# Side-chain swaps in a minibinder against a Succinivibrio methyltransferase

The starting design is a 65-residue minibinder whose three helices sit against an S-adenosyl-L-methionine-dependent methyltransferase from Succinivibrio. All structures and binding effects described here are computed, not measured.

Target sequence: MTTYQGSVTARICAWARAYYSKSENQPVFNDYLAEKIIEDDKKLLLNLILKKRRQEHGVFKKNVLDLILPIPVSRSIFAEHEFLDFKKKNPSAQYLILGAGLDTFAWRDTSDKTSYFEVDHPFFQSIKKQRIKNLHLENRAIFVPVDFRTDSLKEKLKQAGFDSSRPTFVTIMGLSYYLNFSTFISTLKDILELSSKLTVLFDFYEEKSLSDTDRRFEELKNLTSYVGEPMSDGYKSSSVVNTLEQLGFAVNHLTPYEIKEKFLSGQIKKIKAYDNVHFIKAEKL

Starting design: STDELDKLTEDEAEDYFYLTADNFKDGVKRKQAGDPSMTMEKLQELLLLFMGMAFIYQQAIDRNQ

Here is the predicted structure of the unmutated complex.
């Protein structure tokens, strides 16, 4: 039996992006399609509400939004900002989104010269295709169904018309959490060969010390485990940076503090950054 | 229409938030206990509704400011 990967997490992250975009007076990013792409999920909730009403009140002991907002919000700001800079320097870019989930950027970007390739597991990609069709949105992305356990990413991209001579921007957001380090590095080696002008963005987590009092990341790991999506071990940030440099990348490492300061501070609603989530921008030398 | 979610009062949204939270907690307990009627797909749906209702509830709080 193949564990269904990423579907519920992708829907929750899309809902988080929709909430952020709607709730901020001057949002740093505006995913105005996120609310639409989760319409079926909202219908499920509405159906529950129409059938039942709970009259009891409880006391929250923790803020659930502090659990589920920080990663998808900071991740979106980082990826969208960096691609807009990449596009200014590379007007005919290829944007490759690994583990695209319910990301909507291809349909929000106004560039006519960017080619968008969305890579995801075949099953989840069929769900996204149906949601895009139901919204009557144009065909803005080339969907590349890939099972990362068994398929060659490079061969699948070539079959889909990927052009290795064009500048390429790659995001790998939310995938490292589910891959051991050696498997993730193998994926990066494959990506390194895709283009001579290459930028890769990804996130990862680092295992927290036993003395850390912020239990939110452990709770997040528990939630994903309960729903059949257990995380792999965290990466050591020095190993990530060193390995990427040895592979031939120039590495810009954003620490948890820098993520907080660059992407999460100054919001009207405070979004509490995790202290163990890191971002990488890696450029092929 | 799903616009009805945006019309919930803060008290209504709070009640539904606790409903969805309790449904998820019960689902986890049933799955851990080996209840065959609690499939992984159902438990994932319960988590989705819980987290989604958390967003709806916060939006209702925000409208009351």
């Amino acid at each position: 039996m193949t564990t269904y990967q990423g579907s519920v997490t992708a829907r929750i992250c899309a809902w988080a992006r929709a909430y952020y975009s709607k709730s901020e007076n001057q949002p740093v990013f505006n995913d105005y399609l996120a609310e639409k792409i989760i319409e079926d999920d909202k219908k499920l909730l509405l159906n529950l509400i129409l059938k039942k009403r709970r009259q009891e009140h409880g006391v929250f002991k923790k803020n659930v939004l502090d659990l589920i907002l920080p990663i998808p919000v900071s991740r979106s700001i980082f990826a969208e900002h960096e691609f807009l800079d990449f596009k200014k320097k590379n007007p005919s870019a290829q944007y490759l989104i690994l583990g695209a989930g319910l990301d909507t950027f291809a349909w929000r970007d106004t560039s006519d010269k960017t080619s968008y390739f969305e890579v995801d597991h075949p099953f989840f990609q069929s769900i996204k295709k149906q949601r895009i069709k139901n919204l009557h949105l144009e065909n803005r992305a080339i969907f590349v169904p890939v099972d990362f356990r068994t398929d060659s990413l490079k061969e699948k991209l070539k079959q889909a018309g990927f052009d290795s001579s064009r500048p390429t921007f790659v995001t790998i957001m939310g995938l490292s959490y589910y891959l051991n380090f050696s498997t993730f590095i193998s994926t990066l080696k494959d990506i390194l060969e895709l283009s001579s002008k290459l930028t890769v963005l990804f996130d990862f987590y680092e295992e927290k010390s036993l003395s850390d009092t912020d239990r939110r990341f452990e709770e997040l790991k528990n939630l994903t485990s309960y729903v059949g999506e257990p995380m792999s071990d965290g990466y050591k940030s020095s190993s990530v940076v060193n390995t990427l440099e040895q592979l031939g990348f120039a590495v810009n490492h954003l620490t948890p503090y820098e993520i907080k300061e660059k992407f999460l501070s100054g919001q009207i609603k405070k979004i509490k950054a995790y202290d163990n989530v890191h971002f990488i921008k890696a450029e092929k030398l | 229409s799903t616009d009805e979610l945006d019309k919930l009062t803060e008290d209504e949204a709070e009640d539904y938030f606790y409903l969805t939270a309790d449904n998820f907690k019960d689902g986890v307990k049933r799955k851990q206990a080996g209840d065959p009627s609690m499939t992984m797909e159902k438990l994932q749906e319960l988590l989705l509704l819980f987290m989604g209702m958390a967003f709806i509830y916060q939006q209702a709080i925000d409208r009351n400011q």

Helix 3 of the binder lies along a largely hydrophobic face of the target. Its L47, L48, M51 and F55 meet a surface that includes target I12, W15, Y19 and I68, while its F50 and A54 rest on target V64. Toward one end, binder Q44 hydrogen-bonds to the backbone of target V227. Toward the other, binder D62 forms a salt bridge with target K269.

Helix 2 follows the target loop running through K52 and F60 and reaches across to target L223 and Y226. Helix 1 leans on the target helix that carries K42 and L46. This design is the first lead, and each mutant is built from and compared with the current lead.

## Q44F

Replacing glutamine with phenylalanine at position 44, in helix 3, lowers predicted affinity. The glutamine touches target V8 and V227 and hydrogen-bonds to the V227 backbone. The ring keeps both neighbors and adds target Y4 and Q5, but the hydrogen bond disappears. Elsewhere, binder Y18 loses its contact and backbone hydrogen bond with target F60.

The added nonpolar contact probably does not repay the lost bonds, since a backbone polar group is costly to cover without a partner. Q44 stays.

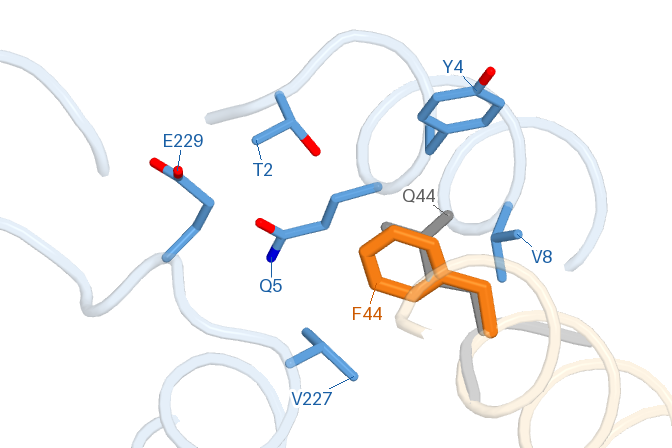
Q44F, with the old side chain in gray, the new one in orange, and target T2, Y4, Q5, V8, V227 and E229 in blue. These views use one predicted model apiece and draw its polar contacts as dashes; some don't hold up in repeat predictions, and the text doesn't count them.

## L49V

The L49V mutant, also in helix 3, is expected to be a stronger binder. Valine meets the same target residues as leucine, L44 and L45, and binder E45 now settles against target L44 too. A shorter hydrophobic side chain may let this stretch of helix seat more comfortably while still covering the target's leucines. The mutant becomes the current lead.

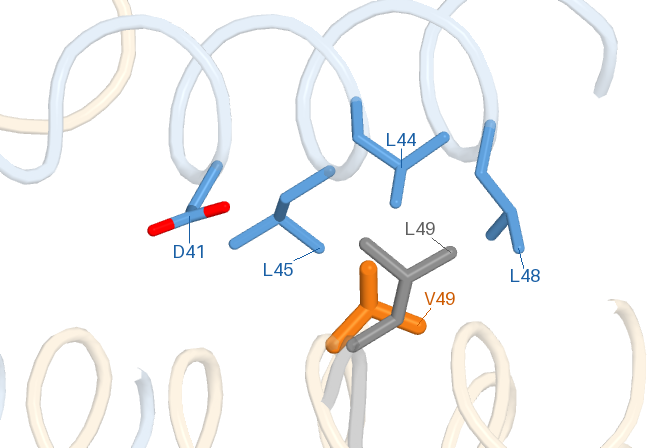
L49V beside target D41, L44, L45 and L48.

## D22S

With D22S in helix 2, predicted affinity rises. The aspartate only grazes target R54 and H57, and the serine only grazes target F60, so the contacts do not explain the gain. One possibility is that a neutral residue is easier to hold at the interface edge than a charge with no firm partner. The swap is carried forward alongside L49V.

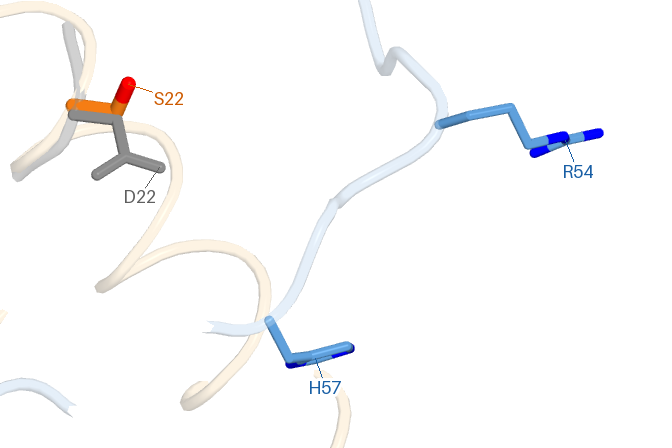
D22S near target R54 and H57.

## E45L

Predicted affinity falls sharply with E45L in helix 3. The glutamate rests against target L44, whereas the leucine hardly reaches it. Farther away, binder F24 loses target Y226 and binder A54 loses target V64.

Pairing a leucine with a leucine sounds favorable, but they must actually meet. The distant losses suggest that, in this sequence background, the binder shifts on the target. The current lead is unchanged.

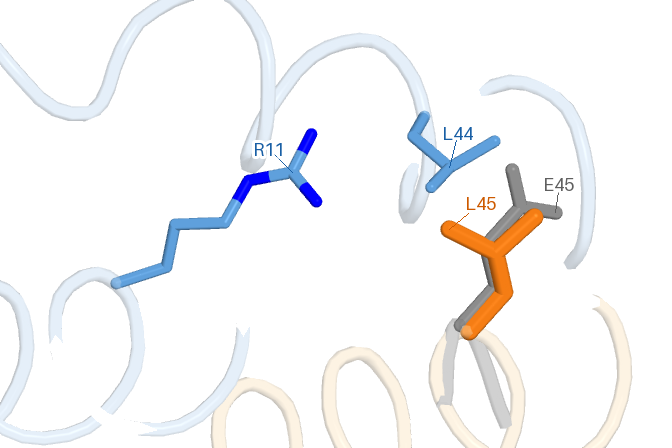
E45L with target R11 and L44.

## K25Y+E45L+F50Y

Combining K25Y in helix 2 with E45L and F50Y in helix 3 raises predicted affinity. Binder K25 has no consistent partner, and the tyrosine replacing it brushes target K62, L223 and Y226. Binder L45 now sits against target L44, as the glutamate does, and binder Y50 keeps the phenylalanine's contact with target V64. Binder V49 gains target L48, while binder F55 loses target L69.

A swap that is strongly unfavorable alone can thus belong to a favorable set. The tyrosines may change how the binder seats, but no single swap can take the credit. All three enter the current lead.

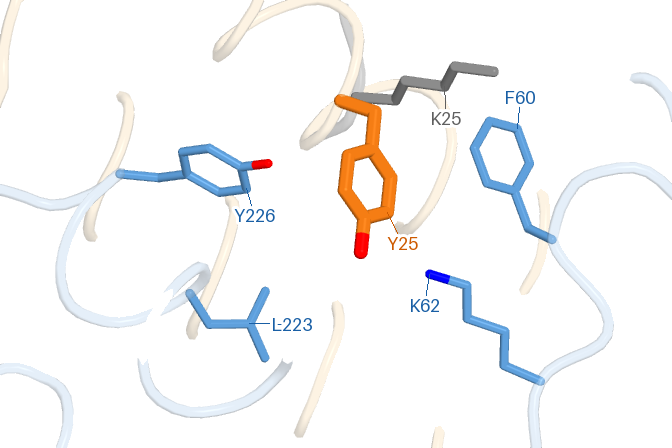
The K25Y swap with target F60, K62, L223 and Y226.

## F55G

F55G removes an entire side chain from helix 3 and leaves predicted affinity about the same. The phenylalanine lies among target W15, A16, Y19, L65 and I68, while glycine makes only glancing contact with Y19 and L65.

New interactions elsewhere may compensate: binder D6 forms a salt bridge with target K22, binder L48 reaches target I12, and binder A54 reaches target L65. A residue that looks like an anchor can prove dispensable in the predictions. With no gain from the swap, the current lead keeps F55.

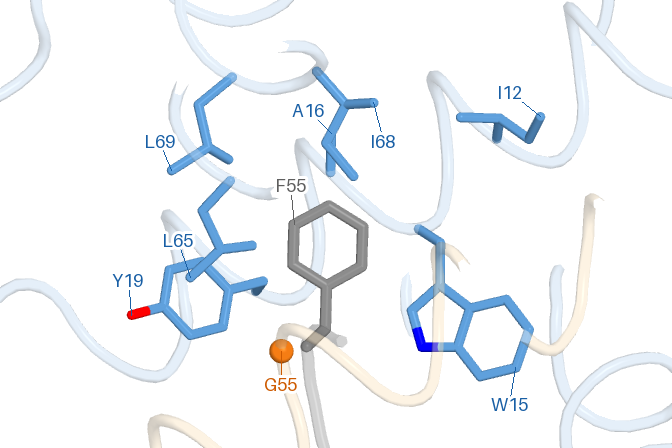
F55G among target I12, W15, A16, Y19, L65, I68 and L69.

## S22F

The helix 2 mutant S22F is expected to bind about as well as the current lead. Serine here just skims target Q55, and phenylalanine lies against target F60. Aromatic rings often pair well, but this peripheral contact seems to add little. Similar results for two such different neutral residues fit the idea that the earlier gain comes from removing aspartate. S22 is retained.

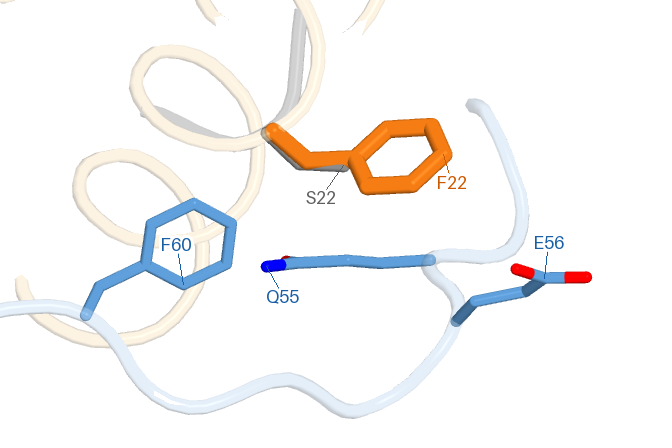
S22F beside target Q55, E56 and F60.

## L47F

Predicted affinity holds steady with L47F in helix 3. Leucine contacts target I12 and V227, and phenylalanine extends that reach to target V8 and L223. This nonpolar patch apparently has room for a ring but is already well served by leucine, which stays.

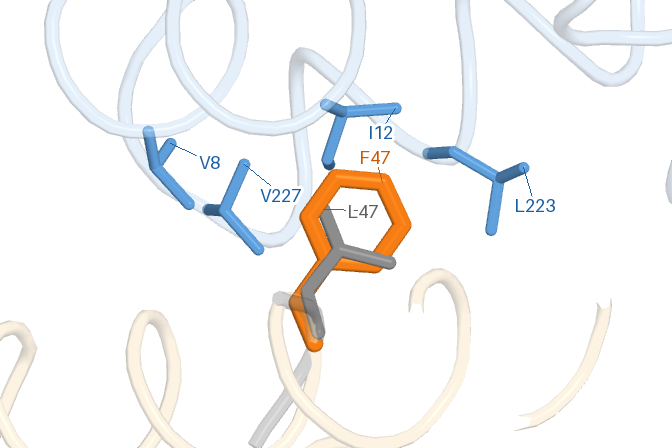
L47F among target V8, I12, L223 and V227.

## Y50A

Y50A, in helix 3, is expected to give a much weaker binder. Tyrosine rests on target V64, whereas alanine loses that contact and only faintly touches target F60. Binder A54 also comes away from V64, although binder F55 regains target L69.

The likely cost is uncovering the hydrophobic V64. Both phenylalanine and tyrosine reach it from position 50, which suggests that the ring provides coverage a methyl group cannot. The current lead keeps Y50.

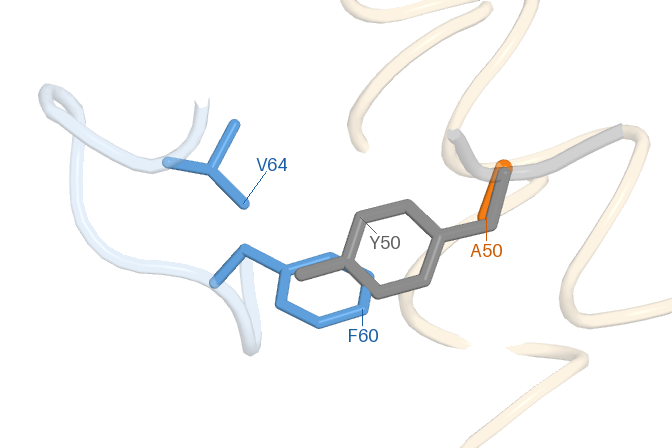
Y50A with target F60 and V64.

## Y16W

Swapping Y16 in helix 2 for tryptophan makes no clear difference to predicted affinity. Both rings contact target I49, and the larger one also spreads over target K52, R53 and R54. Meanwhile, binder L19 loses its contact with K52. The tryptophan may partly be taking over surface that a neighbor already covers, and the swap is not kept.

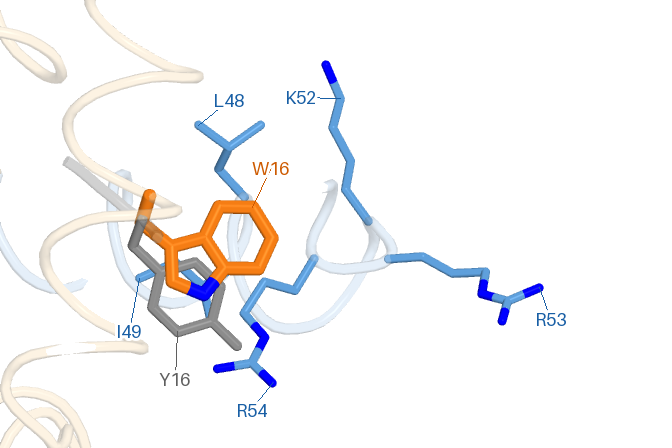
Y16W alongside target L48, I49, K52, R53 and R54.

## E4Y

With E4Y in helix 1, predicted affinity is essentially unchanged. Glutamate scarcely reaches target L46, while tyrosine makes full contact with it, and binder I56 picks up target L45. A ring suits a leucine neighbor, but this site may be too peripheral to matter. Binder E4 remains.

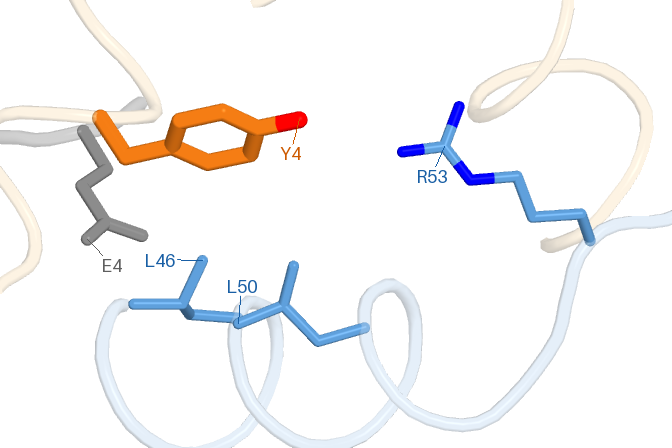
E4Y near target L46, L50 and R53.

## T2L+Y18F+F55W

The mutant T2L+Y18F+F55W, with a swap in each helix, is expected to be a weaker binder. In helix 1, leucine keeps threonine's contacts with target E39, K42 and K43 but loses the hydrogen bond to E39. In helix 2, the ring at position 18 sheds its hydroxyl and stays on target F60, trading target H57 and K61 for E56 and G58. In helix 3, tryptophan keeps the phenylalanine's neighbors and adds target L69.

The missing hydrogen bond, the altered loop contacts or the bulkier ring could each contribute, and this mutant cannot separate them. None of the swaps is carried forward.

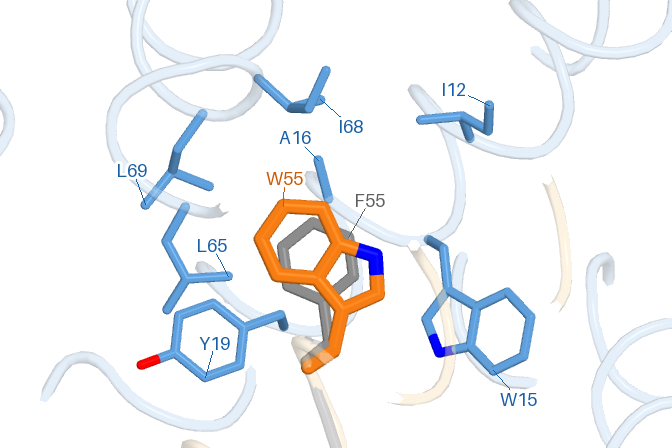
The F55W swap among target I12, W15, A16, Y19, L65, I68 and L69.

## F55M

Predicted affinity stays level when F55 in helix 3 becomes methionine. The flexible, nonpolar chain meets the same target residues as the ring: W15, A16, Y19, L65 and I68. Together with the glycine result, this suggests that the site does not require an aromatic residue. The current lead stands.

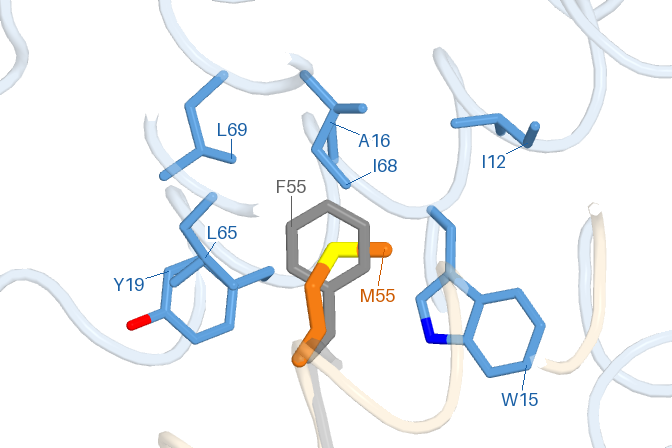
F55M surrounded by target I12, W15, A16, Y19, L65, I68 and L69.

## E4D

E4D in helix 1 is expected to bind neither more nor less strongly. Aspartate keeps the negative charge on a shorter side chain and, like glutamate, only brushes target L46. With tyrosine also making no difference, position 4 appears tolerant of both size and charge. The swap is set aside.

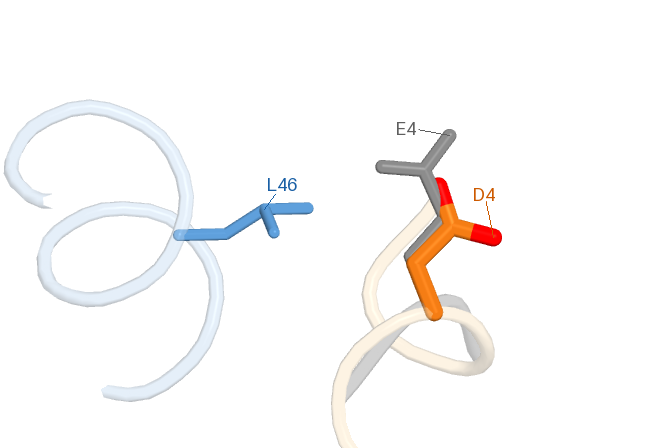
E4D next to target L46.

## A54I

Predicted affinity falls with A54I in helix 3. Alanine touches target V64, and isoleucine adds target L65 and I68. However, binder Y50 and M51 both lose V64, and binder L19 loses target K52. The branched side chain probably acts as a wedge, making its own contacts while lifting its neighbors away. A54 stays.

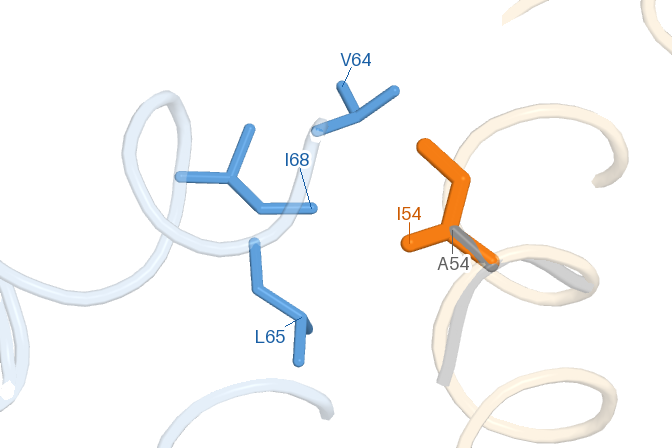
A54I against target V64, L65 and I68.

## The final design

The best design is the lead established by K25Y+E45L+F50Y, which differs from the start by D22S+K25Y+E45L+L49V+F50Y. It is expected to be a far stronger binder than the starting design, and its interface is predicted with confidence.

Final design: STDELDKLTEDEAEDYFYLTASNFYDGVKRKQAGDPSMTMEKLQLLLLVYMGMAFIYQQAIDRNQ

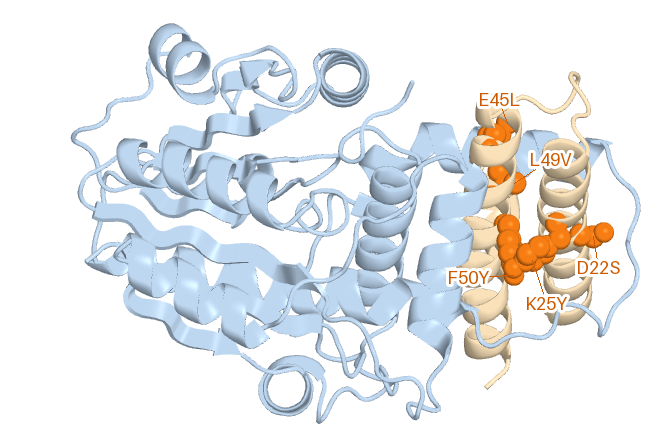
The whole final complex, with the target in pale blue, the binder in pale orange and the side chains that differ from the start as orange spheres.

## What this target wants from a binder

The predictions favor a close hydrophobic fit around target V64, supplied by binder F17, M51, an aromatic ring at position 50 and a small residue at 54. Both large predicted losses coincide with binder A54 leaving V64. Nonpolar side chains at binder 47 and 48 continue the interface over target I12 and W15, and valine is preferred to leucine at binder 49.

At the edges, the predictions favor a neutral residue at binder 22 and a hydrogen-bonding glutamine at 44. Binder Y25, L45 and Y50 are supported as a set. Extra bulk at binder 4, 16, 22 or 47 brings no predicted gain, and position 55 accepts methionine or even glycine.

The computed results argue against cutting position 50 to alanine, enlarging 54 to isoleucine, placing phenylalanine at 44, making E45L on its own, or combining T2L+Y18F+F55W. They favor judging each swap by what happens to its neighbors' contacts as well as its own.